# A minibinder for an Electrothrix hemerythrin domain

Our target is a hemerythrin HHE cation binding domain-containing protein from Electrothrix, possibly just one domain of it. The site is a largely helical surface flanked by the target's two terminal loops. Every structure and outcome here comes from a model's prediction, and none from an experiment.

The target sequence: MENMKMDKLTKAYLDHGMISEEMTFFEKFVEGIDADEIENYLKRLRKFSEEYIINHFRFEEEEVFPLILKYGNEKEKRMVQMLQNEHVTILKKLAQFMEKVASYGAHPIEKEIEEIMRSSREVLEMVLLHARKEDAHLFPNL

Our 80-residue starting binder: PPFRTPEEREPAEKFALERLKQAAQLRHANPDPRLLTPAGRALARELADDLADYSERISEDDENYPYYEAAVRQLRRMLA

In silico complex, binder last:
């Protein structure tokens, strides 16, 4: 039987919406986090990175960006090249963050918790701004 | 109630995917929901209801289920 598929630009845009919603969870801790909440925070962040960010970037590179590189105007094509570089940068920052978190072990001390929160906020903001740039420049007529 | 056959599901799924696209378009066109017109609010409500009705008839394991659920949540937030 024929499999119906979601429109690729629609799927990418909906992914951005789910990313934005997940950000609200992490924003709750901008003013601080209790020691008993850090384990759940990191668990949610790992899941967010692996299930949303990495899969979303792969989908864009495999299914969305090629369409824009083939059918887009010159401004859109240059934007895609910049966004592809941003994917590399964001994934590198995520990997560095996760490596640092692993080095702290199961029970990070207060100073390590503060660094986790600062670093995660930095990476999460990069992701959010990246998605907004895509919404504004690649999906203006969704 | 769940769909009994693929032939029963196919037209409903086609409709749901179109409504999902319309939901994305409506949200993209209206980044500030406070500026939504009465017609836009009526459309958002209709889209949310249609997508919720469809999602109740499919498995939570459907690959698109999270997208239907998220769209309903996002549309209803626009109306809050």
């Amino acid at each position: 039987m024929e499999n119906m598929k979601m429109d690729k630009l629609t799927k990418a845009y909906l992914d951005h919406g789910m990313i934005s919603e997940e950000m609200t969870f992490f924003e709750k801790f901008v003013e601080g986090i209790d020691a008993d909440e850090i384990e759940n925070y990191l668990k949610r962040l790992r899941k967010f990175s692996e299930e949303y960010i990495i899969n979303h970037f792969r989908f864009e590179e495999e299914e969305v960006f090629p369409l824009i590189l083939k059918y887009g105007n010159e401004k859109e094509k240059r934007m895609v090249q910049m966004l592809q570089n941003e994917h590399v940068t964001i994934l590198k920052k995520l990997a560095q963050f996760m490596e640092k978190v692993a080095s702290y072990g199961a029970h990070p001390i207060e100073k390590e918790i503060e660094e986790i929160m600062r670093s995660s906020r930095e990476v999460l903001e990069m992701v959010l701004l990246h998605a907004r740039k895509e919404d504004a420049h690649l999906f203006p007529n969704l | 109630p769940p769909f009994r056959t693929p032939e029963e599901r196919e037209p409903a799924e086609k409709f749901a995917l179109e409504r999902l696209k319309q939901a994305a378009q409506l949200r993209h066109a209206n980044p500030d929901p406070r500026l939504l017109t009465p017609a836009g609010r009526a459309l958002a409500r209709e889209l949310a209801d249609d997508l919720a009705d469809y999602s109740e008839r499919i498995s939570e394991d459907d690959e698109n289920y999270p997208y239907y659920e998220a769209a309903v949540r996002q549309l209803r937030r626009m109306l809050a």

Binder helix 1 runs from the target's M4 and M6, past Y13, to F139 and L142. Helix 3 lies along the target's L14, M18 and E21. Each candidate edits the binder and is compared with the incumbent, the best design so far.

## The target's N-terminal loop and beyond

We begin with L17→T, which is predicted to make the binder bind far worse. Leucine lies against the target's M4 and M6, while threonine only grazes N3 and K5. The binder's E10 and K14 lose M4 too. A short, polar side chain probably cannot gather these greasy methionines against the helix.

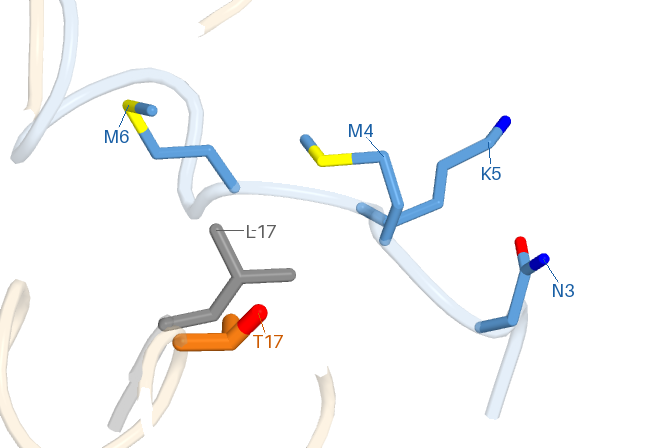
L17→T beside the target's N3, M4, K5 and M6, with the old side chain gray, the new one orange and target residues blue. The close-ups each come from a single predicted structure, whose polar contacts are dashed; the text goes by what most predictions agree on, which may be fewer bonds.

For E69→R, predicted binding goes up, and this becomes the incumbent. Neither side chain on helix 3 keeps in contact with the target, and the binder's A24 and Q25 actually give up contacts. The charge reversal might act at a distance, but the contacts don't explain the gain.

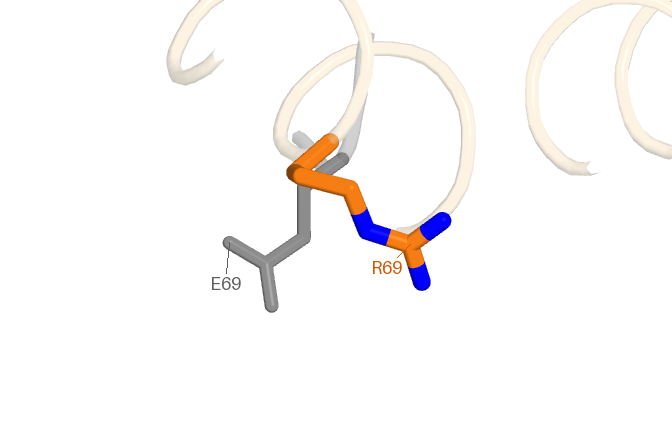
E69→R, with no target residue close enough to draw.

When E10→M enters the incumbent, predicted binding is essentially unchanged, so glutamate stays. It reaches the target's M1 and M4, and methionine reaches only M4. Extra hydrophobicity seems to buy nothing at this edge.

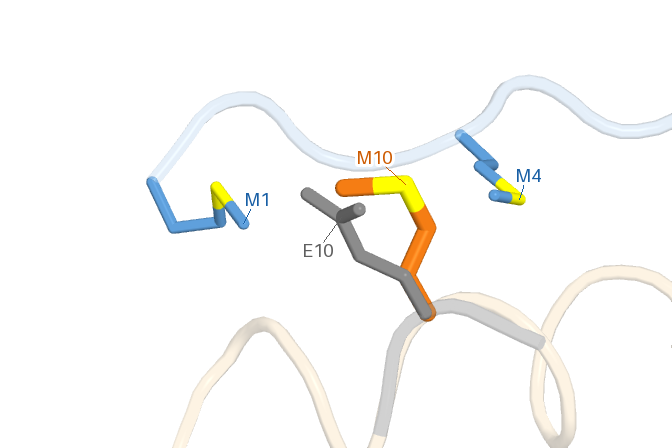
E10→M with the target's M1 and M4.

## Across the binding face

With K21→L/Y67→L/Q74→L/R77→Q present, the predicted hold loosens sharply. The model cannot place this candidate reliably, so we know only what is at stake. In the incumbent, Y67 touches the target's M6, K11, L14 and M18 and hydrogen-bonds to D15, while R77 forms a salt bridge with the target's E21. The new side chains can supply neither that hydrogen bond nor that charge, though we cannot single out a culprit.

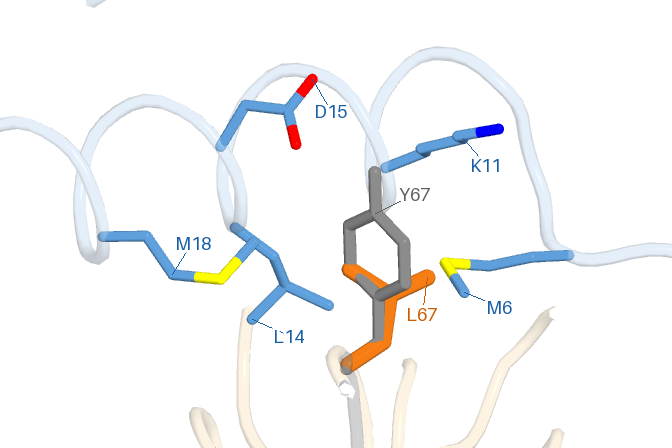
Y67→L, laid onto the earlier design's pose, with the target's M6, K11, L14, D15 and M18.

The next candidate, E10→A/L17→A/R27→Y/H28→Q, is predicted to bind far worse. Both alanines fall out of contact with the target's N-terminal methionines. Tyrosine still meets the target's Y13. Glutamine keeps the hydrogen bond to the target's F139 backbone, but loses the packing there and the backbone hydrogen bond to Y13. The loss at position 17 echoes the threonine result, although the edits are not separated.

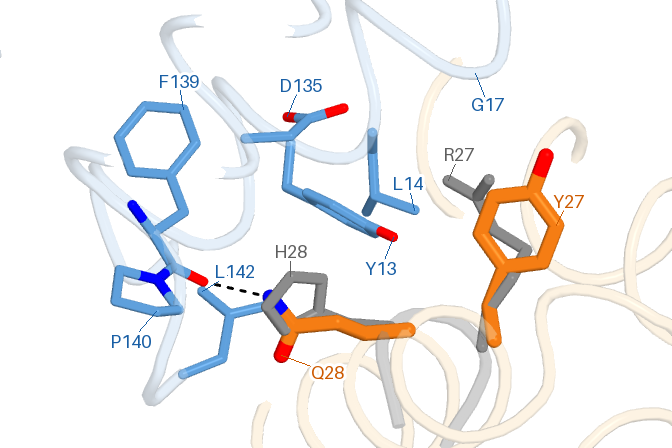
H28→Q and R27→Y near the target's Y13, F139 and L142.

With L20→V, the computed direction is upward, and we have a new incumbent carrying R69 and V20. Valine keeps the target's M6 and releases L14. Meanwhile the binder's L17 picks up the target's K5, Y68 picks up M6, and Q74 hydrogen-bonds to the L14 backbone. The smaller side chain may let its neighbours settle closer.

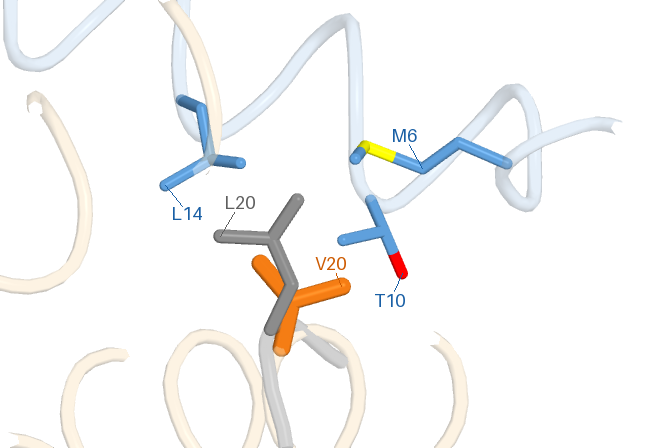
L20→V with the target's M6, T10 and L14.

Introducing E13→V leaves modelled binding about where it was, and we keep glutamate. Either side chain rests on the target's M4, which suggests that this contact does not need the charge.

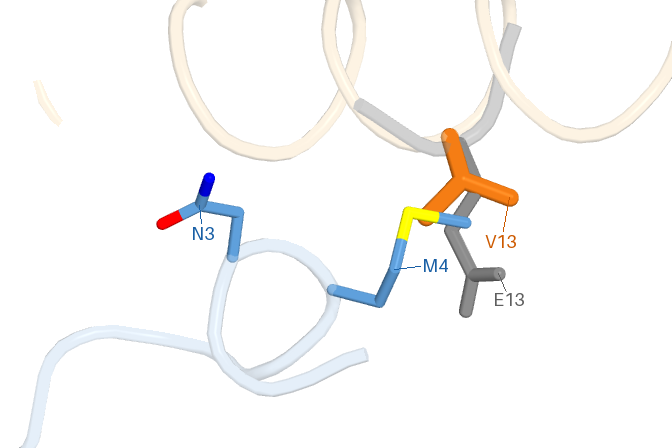
E13→V with the target's N3 and M4.

Given G40→N, the predicted hold stays much the same, and the edit is not kept. This helix 2 position has no lasting contact with the target before or after, so there is little to change.

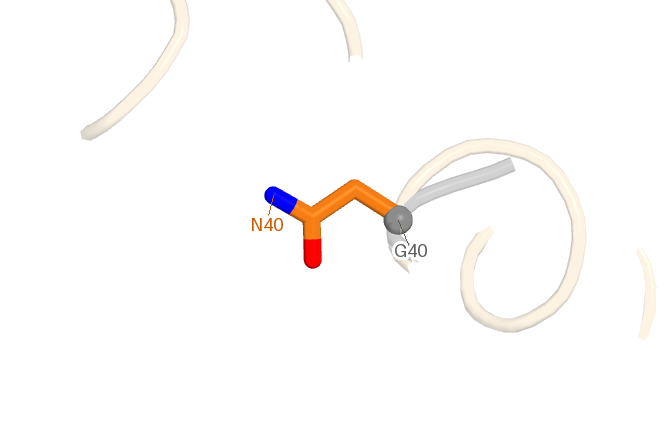
G40→N, with no target residue near enough to appear.

## Around the target's M6 and T10

Y67→N makes the binder bind far worse in the prediction. Asparagine retains only the target's M6, giving up K11, L14, M18 and the hydrogen bond to D15. Here the position is tested alone. Tyrosine probably suits it because the ring covers hydrophobic surface while the hydroxyl reaches an acid.

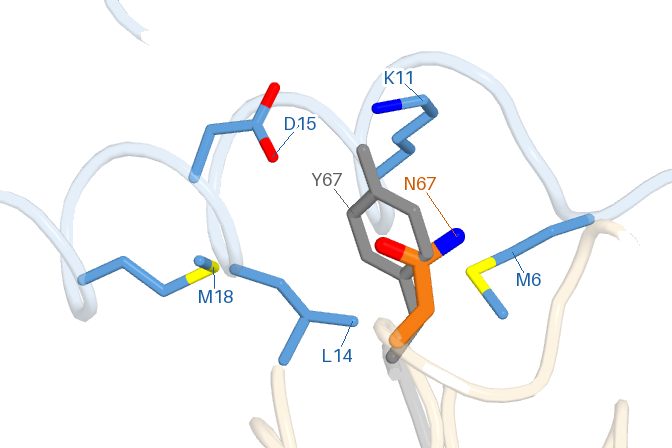
Y67→N with the target's M6, K11, L14, D15 and M18.

Next door, Y68→M moves predicted binding in neither direction, so the incumbent stands. Tyrosine leans on the target's M6 and methionine only brushes it. That contact appears dispensable.

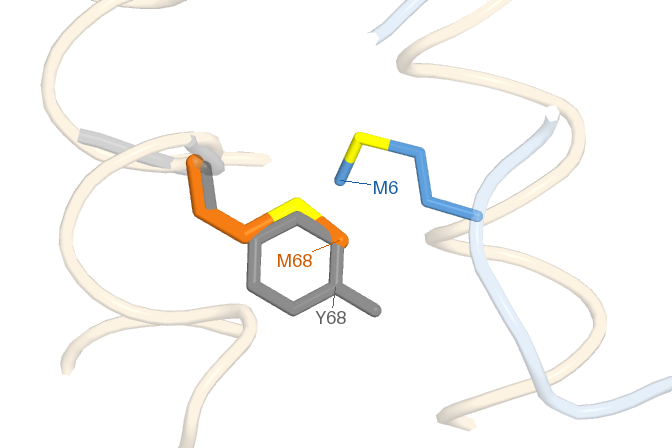
Y68→M beside the target's M6.

When we introduce A24→R, predicted binding is greatly weakened. Alanine just skims the target's T10, Y13 and L142. Arginine presses against L9, T10 and Y13, hydrogen-bonds to T10 and forms a salt bridge with D7. Those contacts look attractive and do not explain the loss. One possibility is that a bulky residue here disturbs how helix 1 sits.

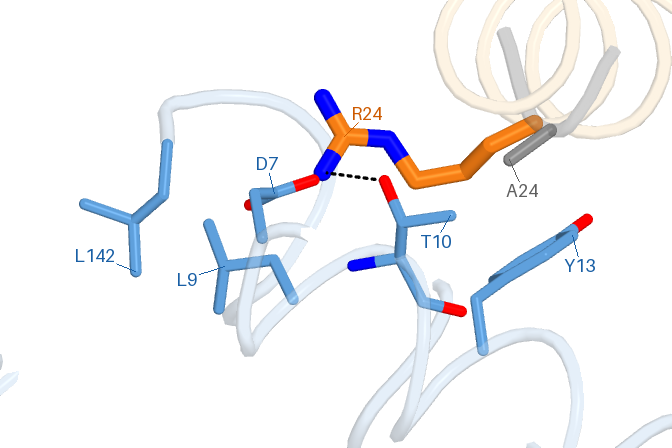
A24→R with the target's D7, L9, T10, Y13 and L142.

With D62→E in place, the modelled hold is about the same, and aspartate stays. This loop position goes from no lasting contact to a hydrogen bond with the target's N3, and the binder's E63 gains a salt bridge with the target's K11. Such peripheral polar contacts may gain little over contact with water.

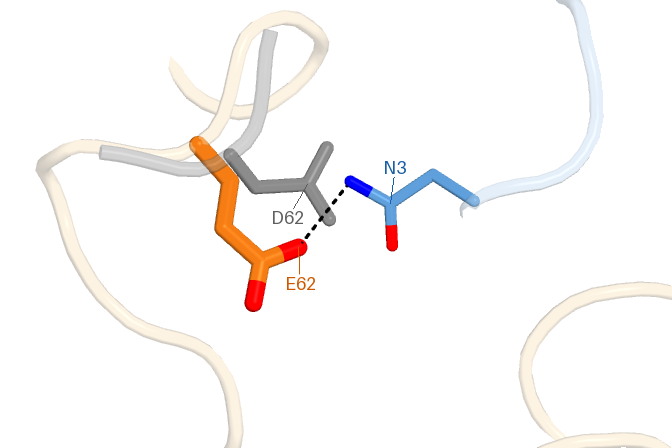
D62→E beside the target's N3.

## The target's helix and C-terminal tail

R9→Q/E13→L/A24→L/R77→I gives a candidate predicted to bind far worse. Position 9 loses a faint touch on the target's N3, and position 13 keeps M4. L24 fills in against the target's T10, Y13 and L14, while I77 touches E21 without a salt bridge. The binder's H28 also trades its backbone hydrogen bond to Y13 for a side-chain one, and Y67 stops packing against D15. Crowding at 24 would fit the arginine result, but the lost charge at 77 may matter too.

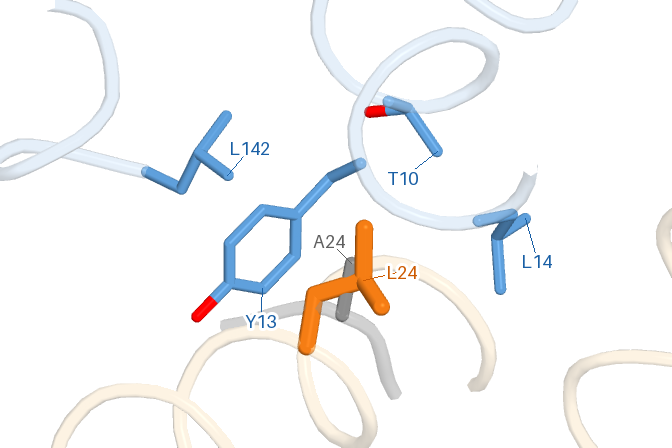
A24→L with the target's T10, Y13, L14 and L142.

For P6→R/V20→L/R27→L/A70→F, predicted binding is level, and none of it is carried forward. Alanine 70 touches only the target's M18, whereas phenylalanine spreads over L14, G17, M18 and E21. R6 has no lasting contact, and L27 scarcely reaches the target's Y13. Restoring L20 regains the target's L14 but undoes an earlier improvement, so gains and losses may be cancelling.

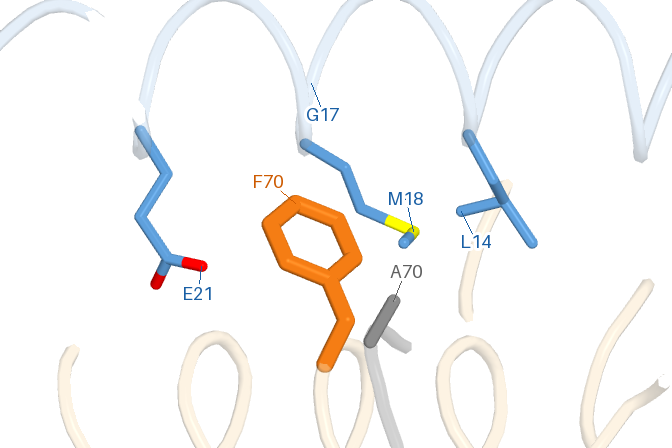
A70→F with the target's L14, G17, M18 and E21.

Putting K21→M/Q25→P/D62→A/R77→S into the incumbent weakens predicted binding severely. No trustworthy complex emerges. In the incumbent, Q25 lies against the target's L142 and hydrogen-bonds to its backbone, and R77 pairs with E21. Proline may distort helix 1, and serine cannot replace the charge, but either explanation remains an inference.

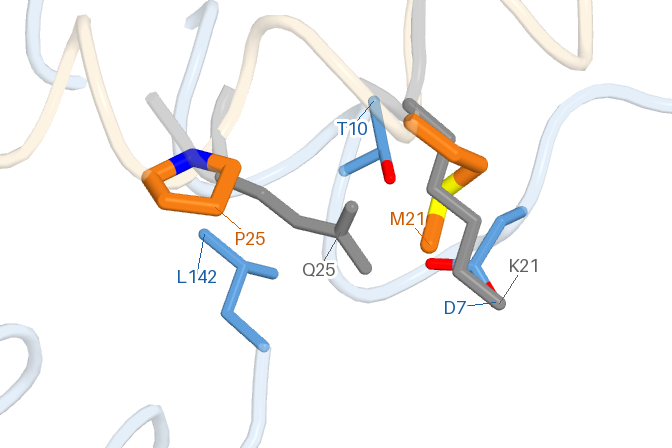
K21→M and Q25→P, laid onto the earlier design's pose, with the target's D7, T10 and L142.

With F3→Y/R27→L/A70→V/Q74→M, the predicted hold tightens, and all these edits join the incumbent. Position 3 stays clear of the target, and L27 takes over arginine's contact with the target's Y13. V70 adds L14 to the existing M18 contact. M74 gives up a hydrogen bond to the target's L14 backbone, keeps G17 and reaches Y13. Fuller hydrophobic cover of this helix is a plausible cause, though the credit belongs to the group.

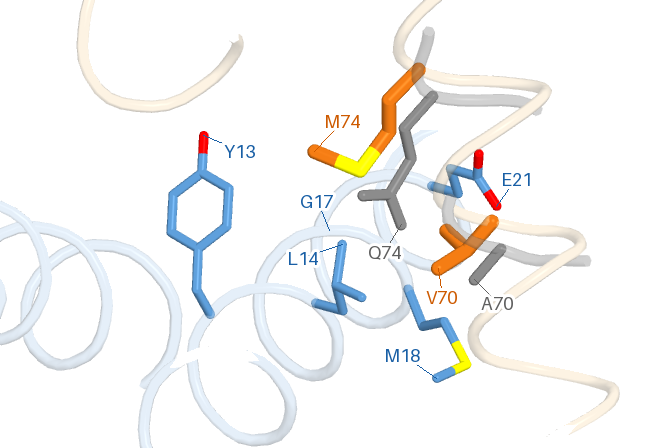
Q74→M and A70→V with the target's Y13, L14, G17, M18 and E21.

L17→Q/Q25→E/H28→E/Y67→W is expected to make binding far worse. The model finds no dependable placement, so we have no new contacts to read. The edits replace the leucine on the target's M4 and M6, the histidine among Y13, F139 and L142, and the tyrosine bonded to D15. They also bring acids toward the target's D135 and C-terminus. Any of these could contribute.

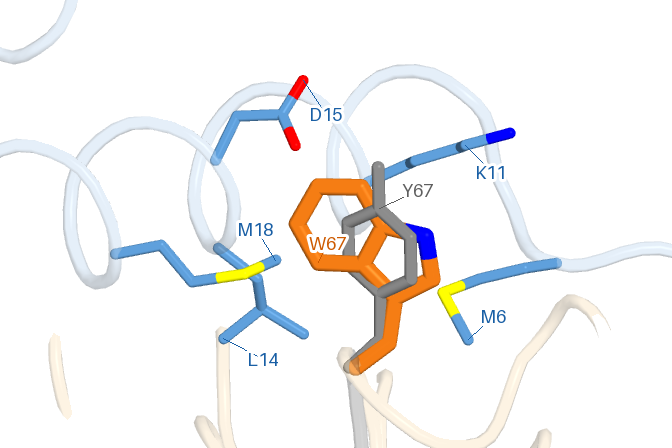
Y67→W, laid onto the earlier design's pose, with the target's M6, K11, L14, D15 and M18.

For E13→D/H28→E/Y68→W/R73→E, the computed direction is steeply downward. D13 hardly reaches the target's M4, although W68 settles against M6. E28 still lies among the target's Y13, F139 and L142, but the hydrogen bonds to Y13, D135 and F139 are gone. At position 73, a salt bridge with the target's E21 becomes a meeting of like charges. Repulsion and lost hydrogen bonds probably both count.

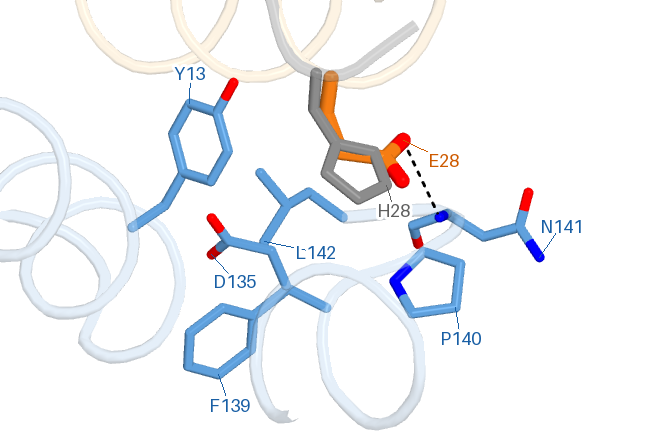
H28→E near the target's Y13, D135, F139 and L142.

## What this target wants

The best design overall carries F3→Y/L20→V/R27→L/E69→R/A70→V/Q74→M. It is predicted to bind far better than the start, with a confidently modelled interface.

Its sequence: PPYRTPEEREPAEKFALERVKQAAQLLHANPDPRLLTPAGRALARELADDLADYSERISEDDENYPYYRVAVRMLRRMLA

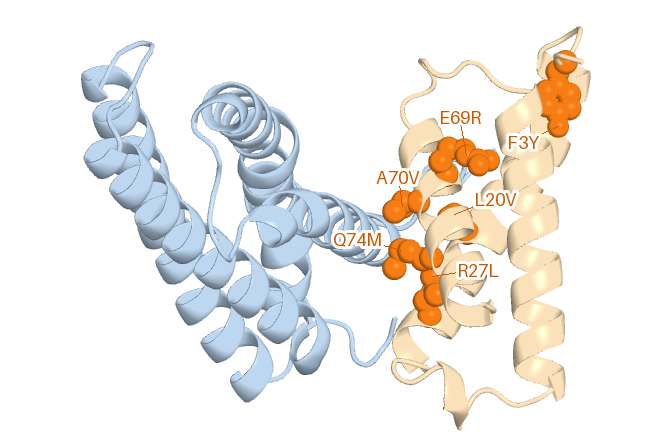
The final complex, with the target pale blue, the binder pale orange and side chains that differ from the start as orange spheres.

The predictions most clearly favor leucine at binder position 17, against the target's M4 and M6, and tyrosine at 67, spanning its helix and bonding to D15. They prefer valine to leucine at 20, and a small residue at 24. Arginine at 69 helps for reasons the contacts don't reveal.

From grouped edits, and so less certainly, they favor hydrophobic side chains at 27, 70 and 74, over the target's Y13, L14 and M18. The same goes for histidine at 28, bonded to the target's backbone near its C-terminus, and arginines at 73 and 77, facing its E21. Binder positions 10, 13, 40, 62 and 68 each tolerate the single edit tried.

The predictions argue against small or polar replacements at 17 and 67 and bulk at 24, even when that bulk adds contacts. More tentatively, they discourage proline at 25 and acids at 28 or 73.